Q: The target is U6 snRNA-associated Sm-like protein LSm6, from Microgastrinae.

Target sequence: MSRKEALQQFIHQIHGRPVVVKLNSGVDYRGVLACLDGYMNIALEQTEEYVNGQLKDKYGDAFIRGNNVLYISTQRRRT

Starting binder: MYYVQPYEEYSEEDKKEVERILDDIIKLFDINLSREEFFELFKDPLFLLRLFYSRLKKRSKSGKLIKMVFIDDKDKYHYIEVKKKQ

Predicted structure:
Amino acid sequence: MSRKEALQQFIHQIHGRPVVVKLNSGVDYRGVLACLDGYMNIALEQTEEYVNGQLKDKYGDAFIRGNNVLYISTQRRRT
Amino acid sequence: MYYVQPYEEYSEEDKKEVERILDDIIKLFDINLSREEFFELFKDPLFLLRLFYSRLKKRSKSGKLIKMVFIDDKDKYHYIEVKKKQ
């Protein structure tokens, strides 16, 4: 499996899943991943903004220019 | 390094698409932004403008006010409220 194919499989696997988008500012956006491009431009649905672990606002959609993104991770459920 | 193709580098076809989408959104929706403000936020990348338009059309079927946030390339927050016209 090539590196490119593995990356495409990962993006496909997380599409439509709950994610956390960490911004360079330290703010977190939690939501359902609607779209991600190769420049880290992101669209989220059912979005919540968190600052220092505290919910600050909710939005229906969030659009984030990729230069603000530090990382994207999936949300794990606790058992 | 992220590269986003600036609007000035678009083909004439892509520039026309930007104008068509902007015109269509303004015709169909009330937005809390002027046309000039909207253009400056969404003129590039074209992928985000297309996605925004697609999301508006899908959500407008509900008839509800649509609340969004756009975080631009300078880390500035733009709060967008959209409602389908009559």

All structures and binding effects here are computed predictions, not measurements.

What happens with the binder swaps M68→R and F70→D?

A: In strand 2, M68 grazes the target, while F70 rests against target F63 and R65. The calculation strongly disfavors the pair, leaving the start as the reference. No reliable pose emerges; losing the aromatic ring may contribute.

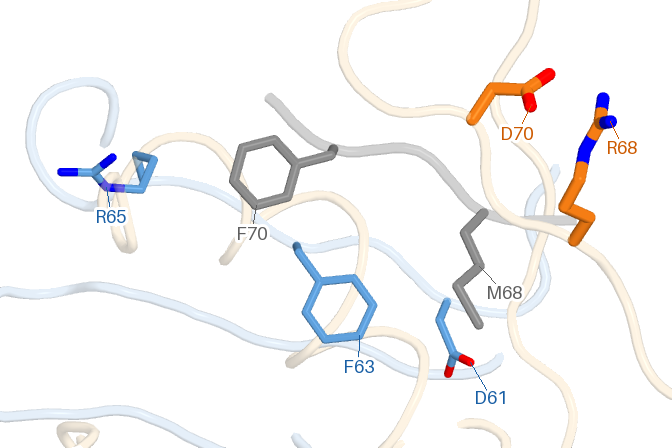
M68→R and F70→D overlaid on the earlier pose near target D61, F63 and R65, with old side chains gray, new ones orange and target residues blue. Here and below, any dashes link polar atoms that lie close in one sampled model; the description keeps to bonds found in a majority of the models.

Q: What about V69→E with D72→Y?

A: V69 touches target Y59 and A62 and pairs its backbone with D61 and F63; farther along strand 2, D72 has a backbone hydrogen bond with target N68. These swaps are expected to hurt badly. The pose is uncertain, but glutamate plausibly suits that hydrophobic contact poorly.

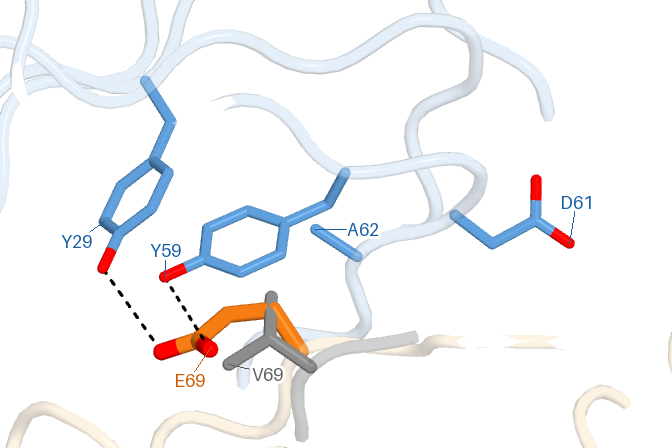
V69→E near target Y29, Y59, D61 and A62.

Q: And L48→I with D75→L?

A: L48 in helix 3 contacts target N41, and D75 in strand 3 skims target S25 and N68. The combination is disfavored. I48 shifts to target F63 and L75 settles against S25 and N68, so the new contacts offer no clear explanation.

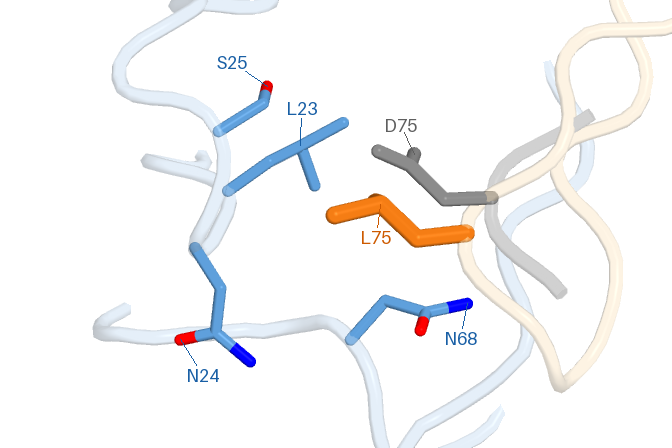
D75→L near target L23, N24, S25 and N68.

Q: How do F70→N and D72→K fare?

A: F70 lies against target F63 and R65, and D72 bonds with target N68. The calculation heavily disfavors this variant and cannot place it reliably. Another small polar residue at 70 suggests that the ring matters, though neither round isolates it.

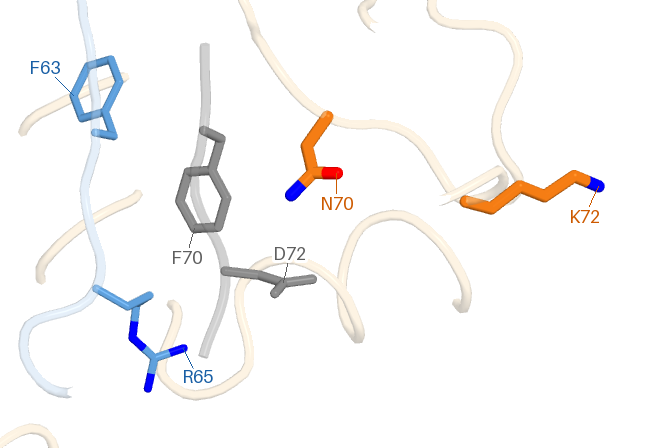
F70→N and D72→K overlaid on the earlier pose near target F63 and R65.

Q: What does P45→A do?

A: This loop proline touches target R65. Replacing it is expected to hurt. Alanine still reaches R65, so proline's value may lie in stiffening the loop before helix 3.

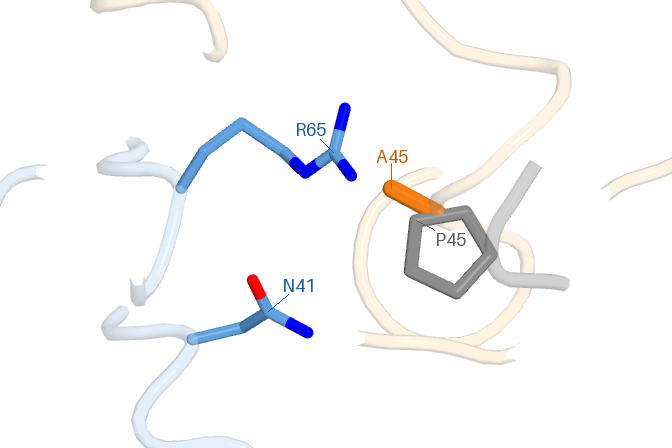
P45→A near target N41 and R65.

Q: What of Y2→F with V69→M?

A: Y2, in a loop, contacts target Y39 and M40, while V69 sits on target Y59 and A62. Together the swaps are disfavored. No dependable pose shows whether the missing hydroxyl or the longer methionine is responsible.

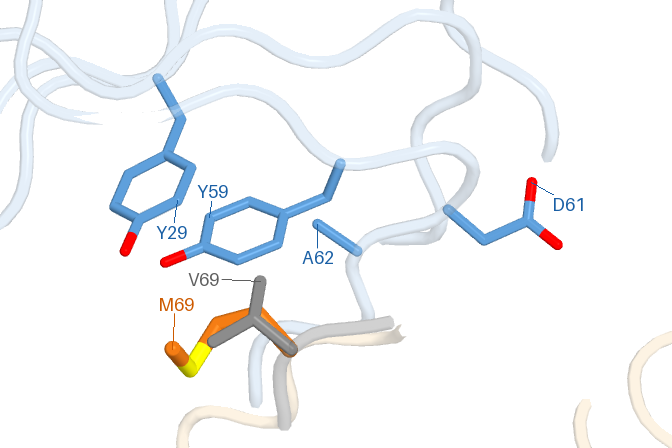
V69→M near target Y29, Y59, D61 and A62.

Q: And V69→I alone?

A: Compared with valine on target Y59 and A62, the calculation finds little difference, and the reference stays. Isoleucine keeps those contacts and the backbone pairing, and adds target Y29. Both residues are beta-branched, a shape that probably suits this strand.

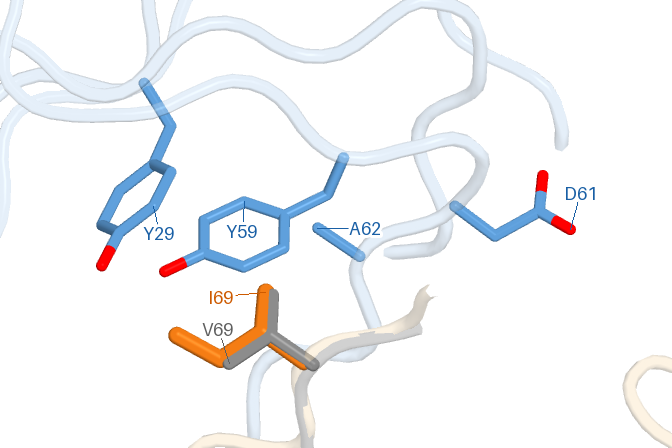
V69→I near target Y29, Y59, D61 and A62.

Q: How does L51→E compare?

A: L51, in helix 3, lies against target C35, A43 and F63. The swap is favored by the calculation and gives the new reference. E51 retains only C35, but binder D44 gains a salt bridge to target R65, binder P45 reaches target N41, and binder F47 reaches target L36. The benefit may come from the helix and adjoining loop settling differently.

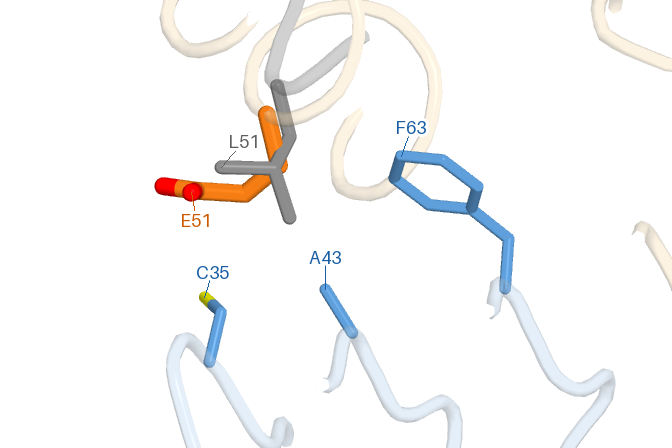
L51→E near target C35, A43 and F63.

Q: With E51 in place, what about Y3→M and P45→E?

A: Both lie in loops: Y3 brushes target Y39, and P45 meets target N41 and R65. The pair is expected to hurt greatly, and its pose is unresolved. Lost proline rigidity would fit the alanine result, although the Y3 swap may contribute.

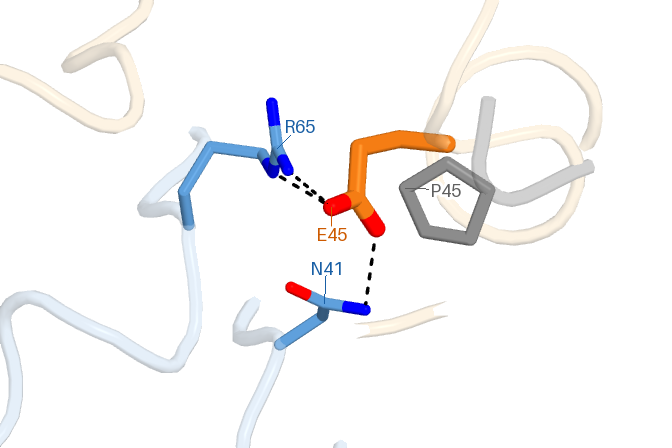
P45→E near target N41 and R65.

Q: What does V69→M do by itself?

A: Valine still contacts target Y59 and A62. Methionine is disfavored. It preserves those contacts and the strand pairing, but binder K67 loses target D57 and Y59, and binder R55 loses its salt bridge to target D61. The longer side chain may displace its neighbors.

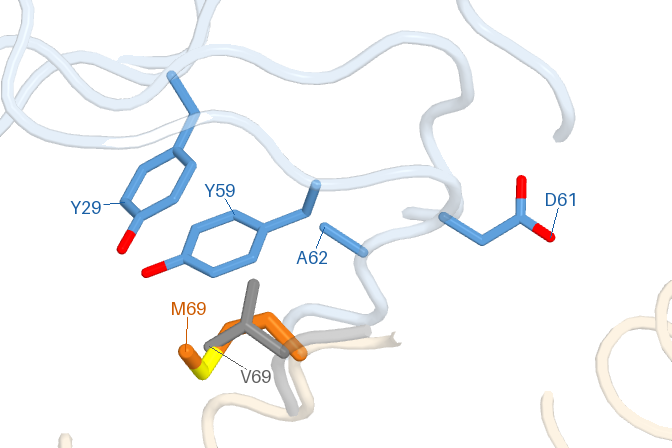
V69→M beside target Y29, Y59, D61 and A62.

Q: And R59→N with D73→W?

A: R59 in helix 3 forms a salt bridge with target D61; loop residue D73 touches target R65 and has a backbone hydrogen bond with N67. This round is strongly disfavored. N59 offers D61 only a hydrogen bond, while W73 keeps the old contacts. Each swap removes a charge facing an opposite one, which may explain the cost.

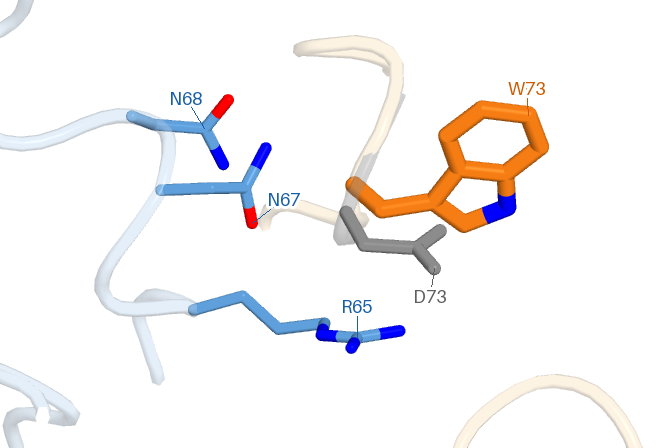
D73→W near target R65, N67 and N68.

Q: What comes of F52→L with Y77→F?

A: F52 in helix 3 meets target F63, and Y77 in strand 3 meets target Y29. The changes are expected to hurt. Both contacts survive, leaving the cause unclear, though binder D44 loses a backbone hydrogen bond with target R65.

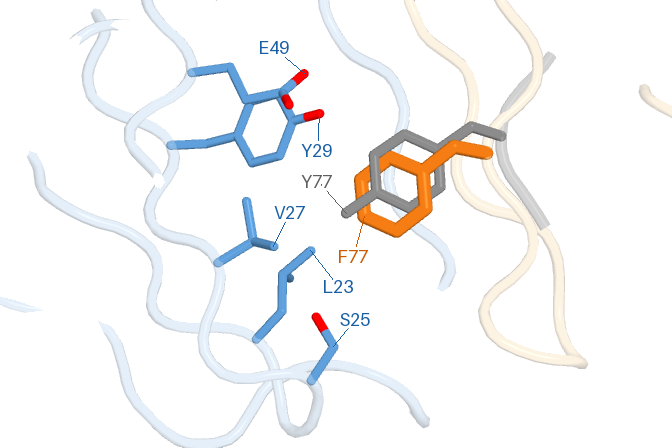
Y77→F near target L23, V27, Y29 and E49.

Q: How about L48→V and D75→N?

A: L48 touches target N41, and D75 now has a backbone hydrogen bond with target N68. The predicted effect is about neutral, so neither is kept. Both new residues make only glancing contact, suggesting that the old contacts are dispensable.

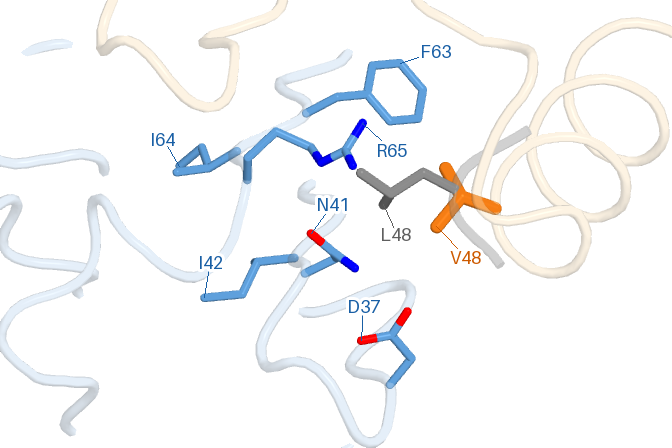
L48→V near target D37, N41 and F63.

Q: What happens with F70→Y and Y77→K?

A: F70 rests on target F63 and R65, and Y77 on target Y29. The calculation favors the pair, and both join the reference. Y70 preserves the ring's contacts, while K77 trades Y29 for a salt bridge with target E49. That charge pairing is a plausible reason, but neither swap is assessed alone.

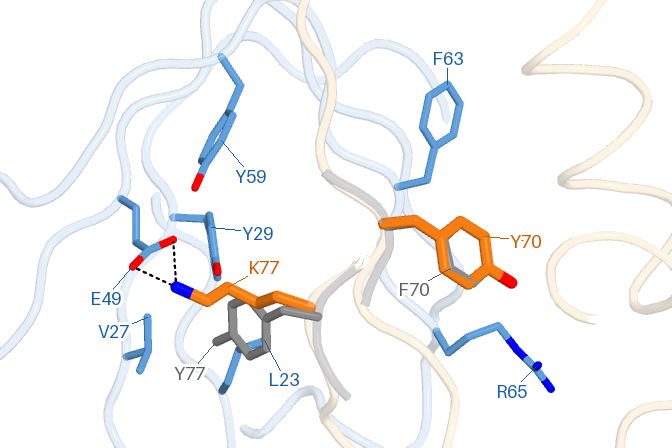
F70→Y and Y77→K near target Y29, E49, F63 and R65.

Q: And D75→G with Y79→K?

A: In strand 3, D75 touches target N68 and shares a backbone hydrogen bond with it, while Y79 leans on target Y59. These swaps are expected to help and are carried forward. G75 keeps the hydrogen bond; K79 keeps Y59 and adds a salt bridge to target D57. Lysine may suit this spot by offering both a hydrocarbon stem and a positive tip, though glycine could also ease the nearby turn.

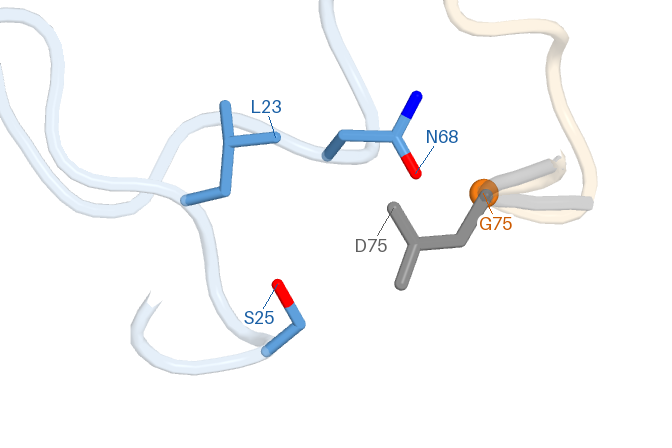
D75→G near target L23, S25 and N68.

Q: What about F47→S with V69→I?

A: F47 in helix 3 spreads across target C35, L36, D37 and N41, and V69 contacts target Y59 and A62. Against the reference, this variant is disfavored. S47 only hydrogen-bonds to target D37, I69 again adds target Y29, and binder K79 loses its salt bridge. Since V69→I is neutral in an earlier background, the missing ring is the likelier cause.

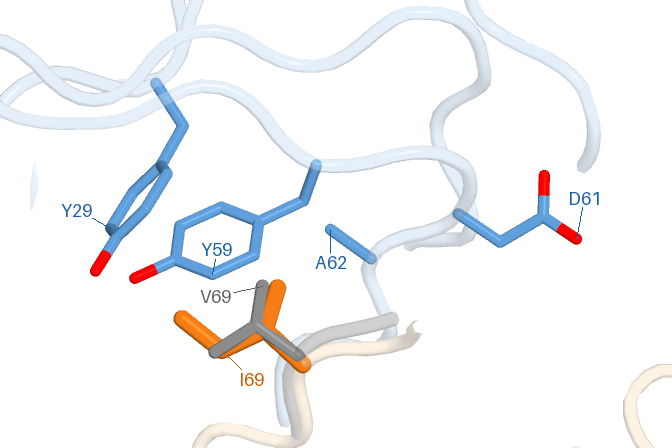
V69→I beside target Y29, Y59, D61 and A62.

Q: Which design ranks highest overall?

A: The one carrying L51→E, F70→Y, D75→G, Y77→K and Y79→K. The calculation strongly favors it over the start and models its interface confidently.

Its sequence: MYYVQPYEEYSEEDKKEVERILDDIIKLFDINLSREEFFELFKDPLFLLREFYSRLKKRSKSGKLIKMVYIDDKGKKHKIEVKKKQ

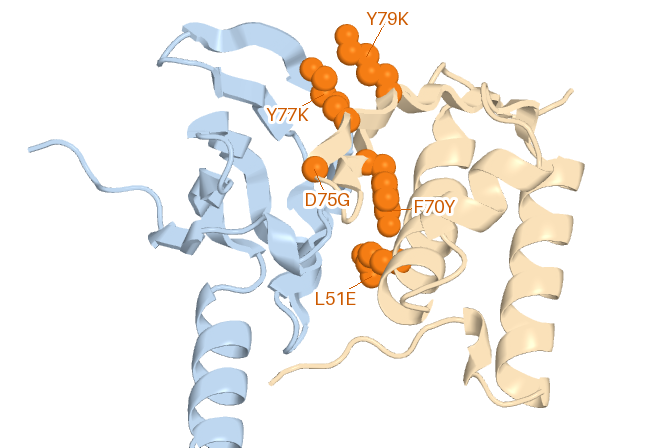
The whole final complex, with the target pale blue, the binder pale orange and side chains that differ from the start as orange spheres.

Q: What does this target want from a binder?

A: The predictions favor a strand whose binder residues 67, 69 and 71 pair with the target backbone between G60 and R65. They prefer valine or isoleucine at 69 and, apparently, an aromatic ring at 70 against target F63 and R65. Alongside it, the favored design has lysines at 77 and 79 facing target E49 and D57, with glycine at 75.

Around binder helix 3, they favor proline at 45, phenylalanine at 47 and glutamate over leucine at 51, with F52 retained on target F63 and arginines 55 and 59 facing the acidic target patch of E45 and D61.

They argue against alanine at 45 and methionine at 69. With less certainty, because the swaps come in pairs, they also discourage glutamate at 45 or 69, small polar residues at 47 or 70, and removing the charges at 59 and 73.